User: The target is the halobacterial output domain-containing protein from Natrarchaeobius.

Target sequence: MGPGESTTVTIVQEISDRDGVRPTDLEPPLYEVVDTEALDALFRSSGDDTDTATVRLEFTYRGYTVSVTGPQEVEIEPTRRSAESSSD

Starting nanobody, numbered sequentially: QVQLVESGGGLVQAGGSLRLSCTASGRISDNYLMAWFRQAPGKEREFLATVVWRNDRTYYMDSVKGRFTISRDKGKNTVYLQMDSLKPEDTAVYYCTAISIRSSGEDYWGQGTQVTVSS

Modelled complex:
Amino acid sequence: MGPGESTTVTIVQEISDRDGVRPTDLEPPLYEVVDTEALDALFRSSGDDTDTATVRLEFTYRGYTVSVTGPQEVEIEPTRRSAESSSD
Amino acid sequence: QVQLVESGGGLVQAGGSLRLSCTASGRISDNYLMAWFRQAPGKEREFLATVVWRNDRTYYMDSVKGRFTISRDKGKNTVYLQMDSLKPEDTAVYYCTAISIRSSGEDYWGQGTQVTVSS
């Protein structure tokens, strides 16, 4: 679709890069895990007044823990044993 | 213009429950999601839960998942937040908001209702 720095696009791009697949080849598609329109709307609204509101969501997708704190502020970590940080 | 009015706040003992209500003065379009936020003194306003108006899908912040439940009644133009197992750290002003799924729509905020949880 058109150029967008939406939260959804950011998540798909980051995970596809980490897994070495094209965004269109991600299984399951992100929209099966979260309502992508609602996710984008929620962070678009908070992003206008970033100094006045905090939105933070976490969910698991393709074995990653995805933490979202802004439209382009996405942290992605492997879910298994993530607290140990032994990422070898 | 849509006005949102919260009610149901008050003083409650730790471990207790409260049900917040938020009623919209106008029709809520299917292009909206309804959400609850809260703001404790000296802290930033934080997201708690949302329900997509059109299809009733819900999402929660992890810290309240299992304790708080958001729901909607389209016929009454109302969204609810059921809060169980309340803790003193849940003390805050709770805000209802209507957030447009479309980027061109306007968002609306209520004035807030105080919830105080005592030990």
């Amino acid at each position: 679709m058109g150029p967008g720095e939406s939260t959804t696009v950011t998540i798909v791009q980051e995970i596809s890069d980490r897994d070495g697949v094209r965004p269109t080849d991600l299984e399951p598609p992100l929209y099966e895990v979260v309502d992508t329109e609602a996710l984008d709307a929620l962070f678009r609204s908070s992003g206008d007044d970033t100094d006045t509101a905090t939105v933070r969501l976490e969910f698991t997708y393709r074995g990653y823990t995805v933490s979202v704190t802004g439209p382009q502020e996405v942290e992605i970590e492997p879910t298994r044993r993530s607290a140990e940080s032994s990422s070898d | 213009q849509v006005q949102l009015v919260e009610s149901g706040g008050g003083l409650v003992q730790a471990g207790g429950s409260l049900r917040l209500s938020c009623t919209a003065s106008g029709r809520i379009s299917d292009n909206y999601l309804m959400a609850w936020f809260r703001q404790a003194p000296g802290k930033e306003r934080e997201f708690l839960a949302t329900v997509v108006w059109r299809n009733d899908r819900t999402y929660y912040m992890d810290s309240v998942k299992g304790r708080f439940t958001i729901s909607r009644d389209k016929g009454k133009n109302t969204v609810y937040l059921q809060m169980d197992s309340l803790k003193p750290e849940d003390t805050a002003v709770y805000y209802c908001t209507a957030i447009s799924i479309r980027s061109s729509g306007e968002d609306y905020w209520g004035q807030g209702t105080q919830v105080t949880v005592s030990s």

Advisor: All structures and binding effects here are computed predictions, not laboratory measurements.

User: The first round gives the nanobody tyrosine in place of Arg57, arginine in place of Ser103 and glutamate in place of Asp107. How does it compare with the start?

Advisor: It scores far below, so the start remains the reference. Originally, Arg57 in CDR2 grazes target Asp35, while in CDR3 Ser103 rests against target Arg44 and Asp107 brushes target Ser45. The variant has no reliable pose, so its contacts are unknown, though an arginine beside the target's arginine could be repelled.

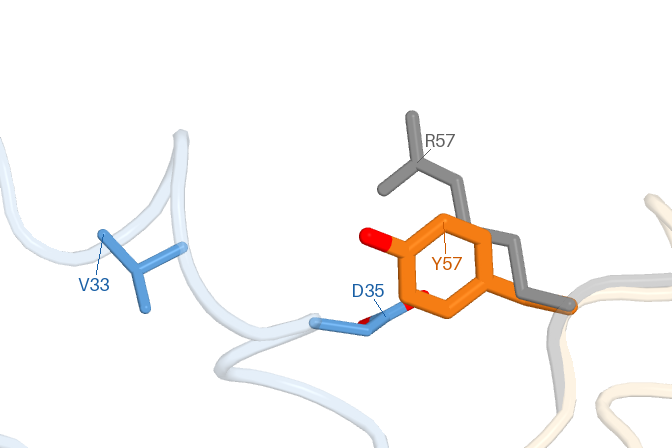
Tyrosine in place of Arg57 near target Val33 and Asp35, overlaid on the reference pose, with the old side chain gray, the new orange and the target blue. Throughout, dashed lines are the polar contacts of just the one model drawn; the text follows the consensus of the predictions, so the two can differ.

User: What about lysine in place of Arg54, serine in place of Arg57 and alanine in place of Ile101?

Advisor: Binding is predicted to be weaker. In the reference, CDR2's Arg54 forms a salt bridge with target Glu37, and CDR3's Ile101 leans on that glutamate while hydrogen-bonding through its backbone to target Arg44. Shorter side chains may reach less well, but the variant's placement is uncertain.

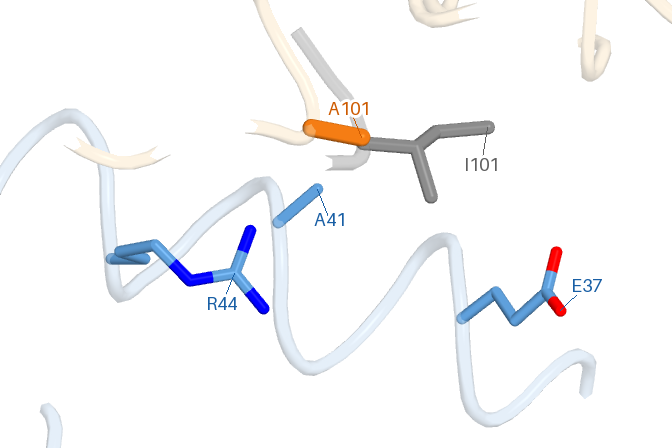
Alanine in place of Ile101, with target Glu37, Ala41 and Arg44.

User: Isoleucine in place of Leu33, lysine in place of Arg57 and threonine in place of Ile99?

Advisor: The model finds this far less likely to bind and cannot place it reliably. CDR1's Leu33 and CDR3's Ile99 normally cover Ala38 and Ala41 on a target helix. Reshaping one and making the other polar may spoil that nonpolar fit.

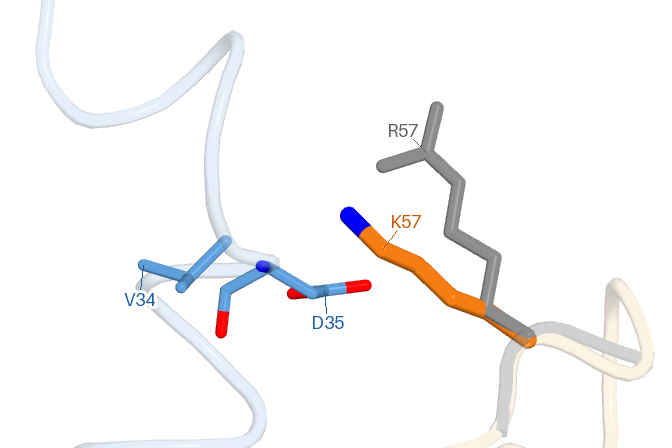
Lysine in place of Arg57 near target Val34 and Asp35, overlaid on the reference pose.

User: Aspartate in place of Tyr59, leucine in place of Ile99 and glutamine in place of Arg102?

Advisor: These swaps are predicted to destabilize the complex greatly. CDR2's Tyr59 lies against target Val34 and Asp35 and hydrogen-bonds to the latter's backbone, while CDR3's Arg102 only skims target Arg44. No dependable pose emerges, but trading a ring for an acid beside another acid is a plausible cost.

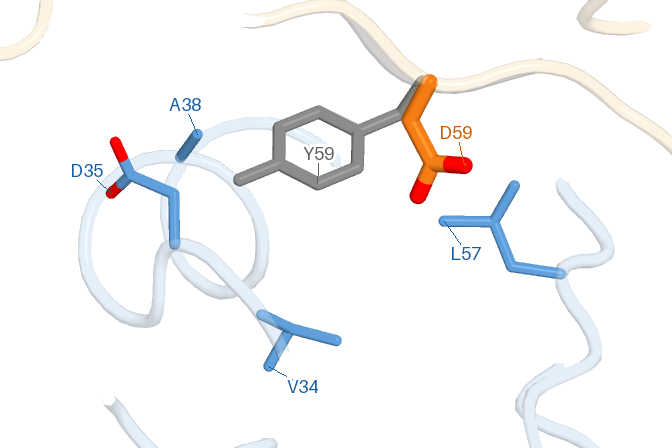
Aspartate in place of Tyr59 near target Val34, Asp35, Ala38 and Leu57, overlaid on the reference pose.

User: Tyrosine in place of Arg57 with phenylalanine in place of Ser103?

Advisor: The pair scores far below the reference. Rings replace a positive charge near target Asp35 and a small side chain against target Arg44. Either could hurt, and without a settled pose the contacts cannot say which.

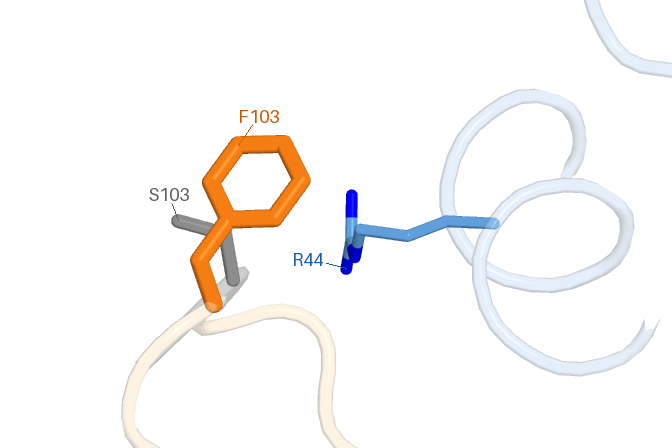
Phenylalanine in place of Ser103 beside target Arg44, overlaid on the reference pose.

User: Histidine in place of Ile99, threonine in place of Ser103 and glutamate in place of Asp107?

Advisor: Predicted binding is much weaker, and the pose is unresolved. The swaps near target Arg44 and Ser45 are conservative, whereas histidine brings a polar ring to the position covering target Ala41. That makes it a suspect, though nothing isolates it.

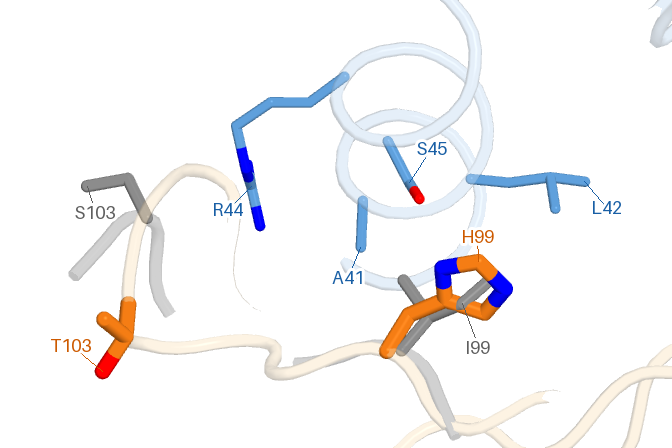
Histidine in place of Ile99 and threonine in place of Ser103 near target Ala41, Leu42, Arg44 and Ser45, overlaid on the reference pose.

User: Isoleucine in place of Arg57, arginine in place of Ile101 and glutamate in place of Ser103?

Advisor: This is less likely to bind, by the model. The new charges look complementary to target Glu37 and Arg44, which Ile101 and Ser103 touch in the reference. Yet no trustworthy pose supports either pairing, and the positive charge near target Asp35 is gone.

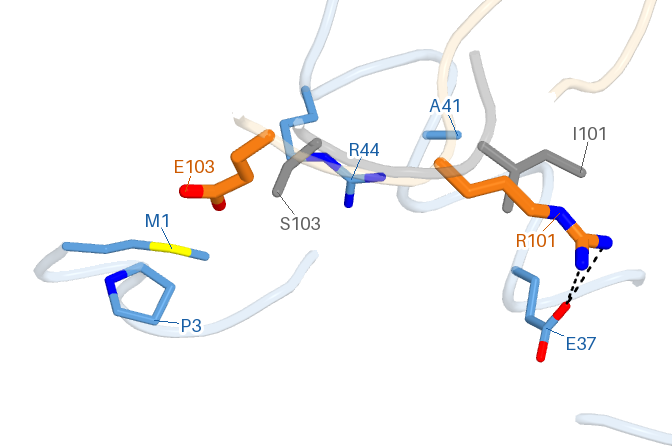
Arginine in place of Ile101 and glutamate in place of Ser103, with target Glu37, Ala41 and Arg44.

User: Phenylalanine in place of Tyr59, tryptophan in place of Ile101 and tyrosine in place of Asp107?

Advisor: The variant scores below the reference. Phenylalanine lacks the hydroxyl that probably bonds to target Asp35's backbone, and the other swaps add bulk near target Glu37 and Ser45. Where those rings settle is unclear.

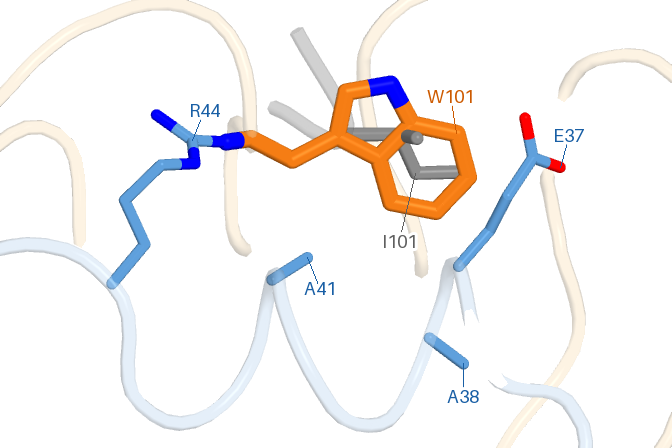
Tryptophan in place of Ile101, with target Glu37, Ala38, Ala41 and Arg44.

User: Tyrosine in place of Leu33, threonine in place of Arg102 and phenylalanine in place of Ser103?

Advisor: A large destabilization is predicted. Leu33 fits against target Ala38 and Ser103 against target Arg44, so rings might crowd either spot. With no firm pose, that remains a guess.

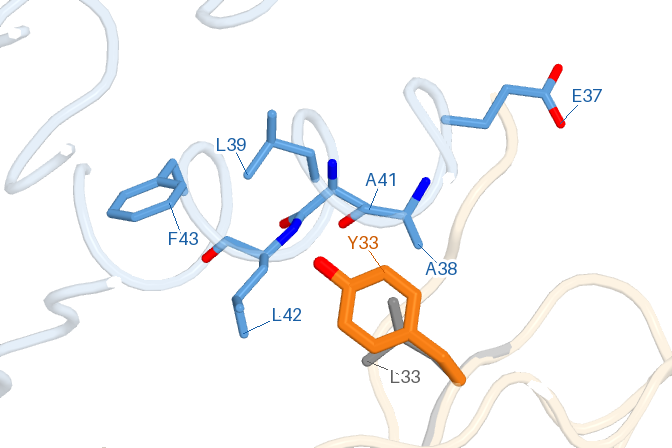
Tyrosine in place of Leu33 near target Ala38, Ala41 and Leu42, overlaid on the reference pose.

User: Phenylalanine in place of Tyr59 with alanine in place of Ser103?

Advisor: The nanobody is predicted to bind more weakly. Each swap removes just a hydroxyl, near target Asp35 and Arg44 respectively. At least one may help this starting arrangement, but the variant's pose is too uncertain to show how.

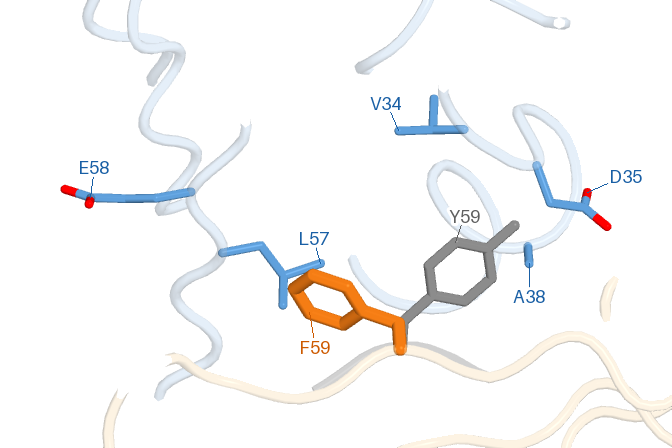
Phenylalanine in place of Tyr59 near target Val34, Asp35 and Leu57, overlaid on the reference pose.

User: Proline in place of Leu33 with tryptophan in place of Tyr59?

Advisor: By the model, binding is far less likely, and no clear pose forms. Proline constrains the backbone and has less reach toward target Ala38, while tryptophan enlarges the ring against target Val34 and Asp35. Their effects cannot be separated here.

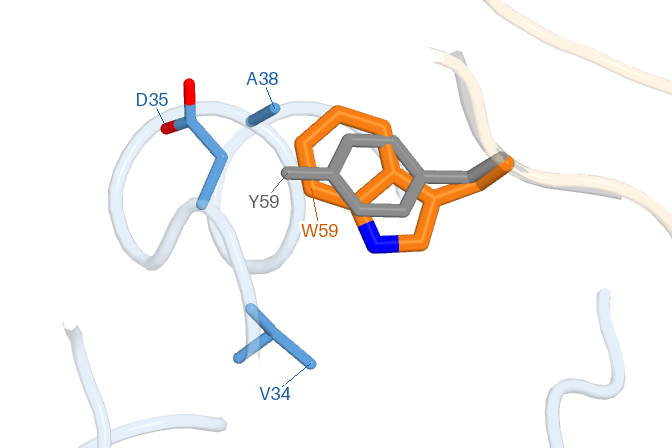
Tryptophan in place of Tyr59 near target Val34, Asp35 and Ala38, overlaid on the reference pose.

User: Valine in place of Leu33, glutamine in place of Arg57 and glycine in place of Ile101?

Advisor: This falls far below the reference in score. All the side chains shrink, possibly leaving target Ala38, Asp35 and Glu37 less covered, though the new contacts cannot be established.

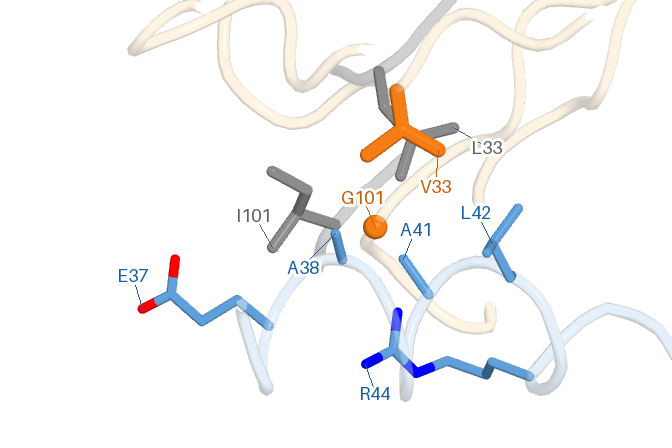
Glycine in place of Ile101 and valine in place of Leu33, with target Glu37, Ala38, Ala41, Leu42 and Arg44.

User: Methionine in place of Leu33, tryptophan in place of Tyr59 and aspartate in place of Ile101?

Advisor: This is predicted to bind more tightly and becomes the reference. Met33 reaches beyond target Ala38 to Ala41 and Leu42. Trp59 gives up the tyrosine's hydrogen bond but spreads from target Val34 and Asp35 onto Ala38, Leu39 and Leu57. Asp101 keeps the backbone bond to target Arg44 and loses touch with target Glu37.

The pose also shifts: the nanobody framework loses its hydrogen bonds to target Thr54, and its Arg45 pairs backbone to backbone with Arg56 on a target strand. Broader nonpolar coverage may explain the gain. Since tryptophan also appears in the low-scoring Pro33 variant, its value may depend on its neighbors.

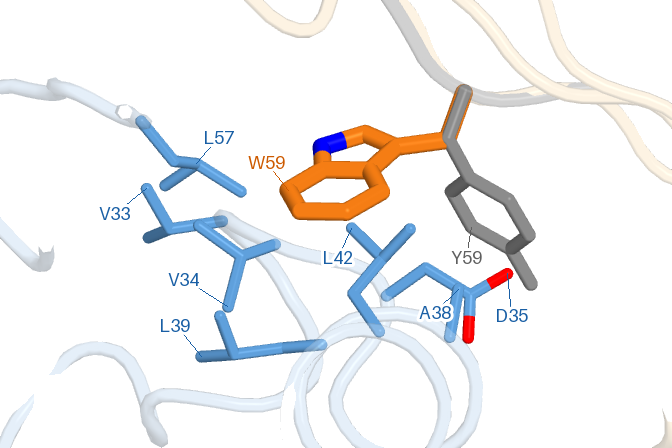
Tryptophan in place of Tyr59 among target Val34, Asp35, Ala38, Leu39 and Leu57, with the previous nanobody overlaid on the new pose.

User: Leucine in place of Met33 and leucine in place of Asp101?

Advisor: The result scores above the reference and replaces it. Leu33 retreats to target Ala38 alone, while Leu101 regains contact with target Glu37, though the backbone bond to target Arg44 drops out. Removing a negative charge near that glutamate may outweigh the lost contacts.

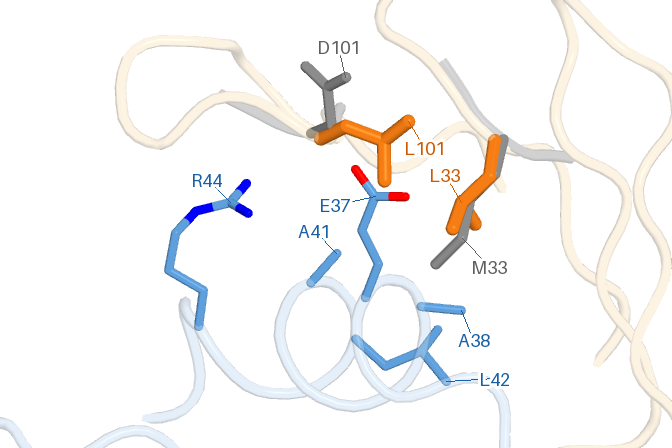
Leucine in place of both Met33 and Asp101, with target Glu37, Ala38, Ala41, Leu42 and Arg44.

User: Methionine in place of Leu33, histidine in place of Ser100 and proline in place of Ser104?

Advisor: Together they are predicted to stabilize the complex, and all carry forward. Met33 again spans target Ala38, Ala41 and Leu42, although the nanobody's Ile99 loses contact with that leucine. In CDR3, His100 only grazes target Ala41 and Arg44, lacking the serine's backbone bond to the latter. Pro104 nestles against target Arg44, where Ser104 had no lasting contact, and may stiffen the loop. The credit cannot be divided.

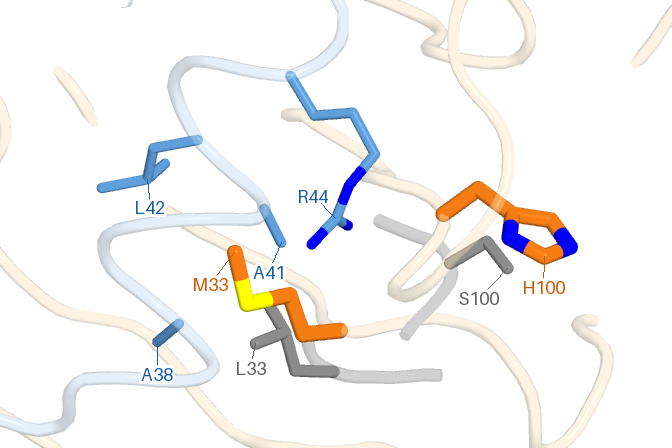
Methionine in place of Leu33 and histidine in place of Ser100, with target Ala38, Ala41, Leu42 and Arg44.

User: Tyrosine in place of Leu101, glutamine in place of Arg102 and tyrosine in place of Gly105?

Advisor: Much weaker binding is predicted, so the reference stands. Tyr101 still meets target Glu37 but lacks the backbone bond to target Arg44 that Leu101 makes in the current reference. Gln102, like the arginine, skims target Arg44. CDR3's Gly105 has a backbone bond to target Ser45, whereas Tyr105 merely brushes target Ser46. The rings may pull the loop away from its anchors.

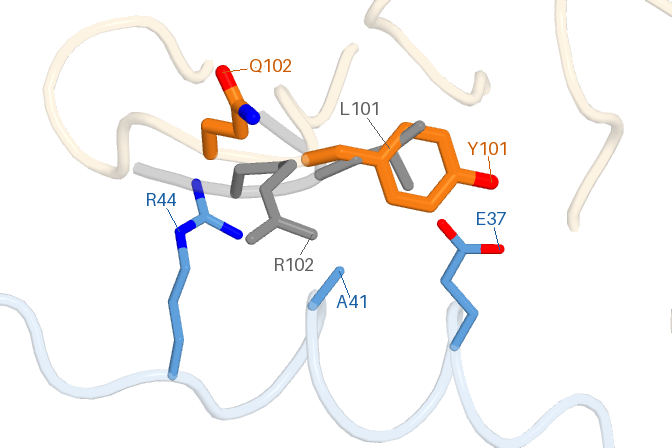
Tyrosine in place of Leu101 and glutamine in place of Arg102, with target Glu37, Ala41 and Arg44.

User: Lysine in place of Arg102 with arginine in place of Gly105?

Advisor: The model rates this more likely to bind, making it the reference. Lys102 stays at the fringe of target Arg44. Arg105 exchanges glycine's bond to target Ser45 for a backbone pairing with target Arg44, lies along target Leu42 and Val55, and hydrogen-bonds to the backbones of target Leu42 and Ala53.

Elsewhere, nanobody Ile99 regains target Leu42, Pro104 moves from target Arg44 to Ser45, Asp107 meets target Thr52, and framework Arg45 leaves target Val55. Arg105 probably drives the gain, with its nonpolar stem and hydrogen-bonding tip, though it is never tried alone.

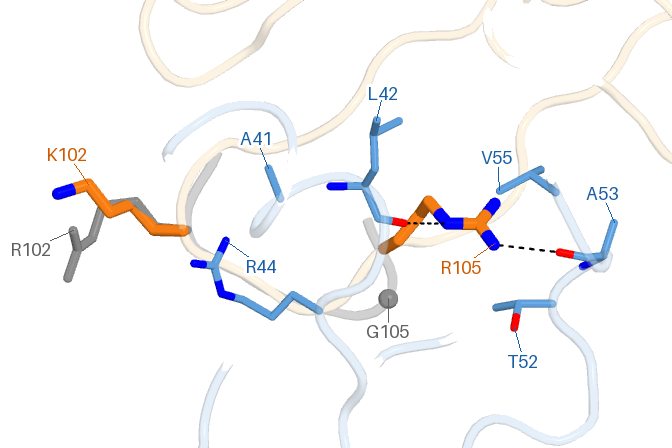
Arginine in place of Gly105 and lysine in place of Arg102 near target Leu42, Arg44, Ala53 and Val55, with the previous nanobody overlaid on the new pose.

User: Which design is best overall?

Advisor: This last one, which scores far above the start and has a confidently predicted interface. It carries Met33, Trp59, His100, Leu101, Lys102, Pro104 and Arg105.

Final sequence: QVQLVESGGGLVQAGGSLRLSCTASGRISDNYMMAWFRQAPGKEREFLATVVWRNDRTWYMDSVKGRFTISRDKGKNTVYLQMDSLKPEDTAVYYCTAIHLKSPREDYWGQGTQVTVSS

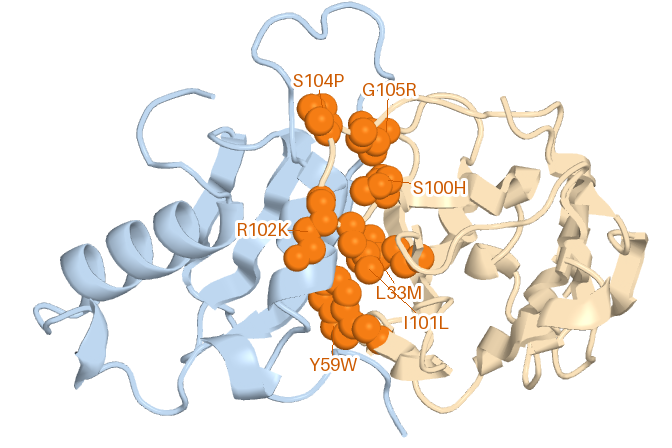
The final complex, with the target pale blue, the nanobody pale orange and the changed side chains as orange spheres.

User: What does this target want from a binder?

Advisor: The predictions favor nonpolar cover for the target's Ala38, Leu39, Ala41, Leu42, Val55 and Leu57. The nanobody supplies it with methionine or leucine at 33, a broad tryptophan at 59 and isoleucine at 99, supported by framework Phe37, Phe47, Met61 and Trp109.

They also favor polar anchors around that patch. In CDR3, Leu101 rests on target Glu37 and bonds to target Arg44 through its backbone, while the long Arg105 and Asp107 reach the target's backbone. Framework Arg45 and Phe47 pair with the backbone of target Arg56. Charges are complementary in the final model, with nanobody Glu44 bridging to target Arg56 and nanobody Arg57 to target Asp35 and Glu37.

The predictions lean against replacing the nanobody's Arg57, Ile99 or Ser103, against proline, tyrosine or beta-branched residues at 33, against aspartate or phenylalanine at 59, and against rings or very small residues at 101. These cautions are tentative, because every such swap comes with others, and most are tried only on the starting design.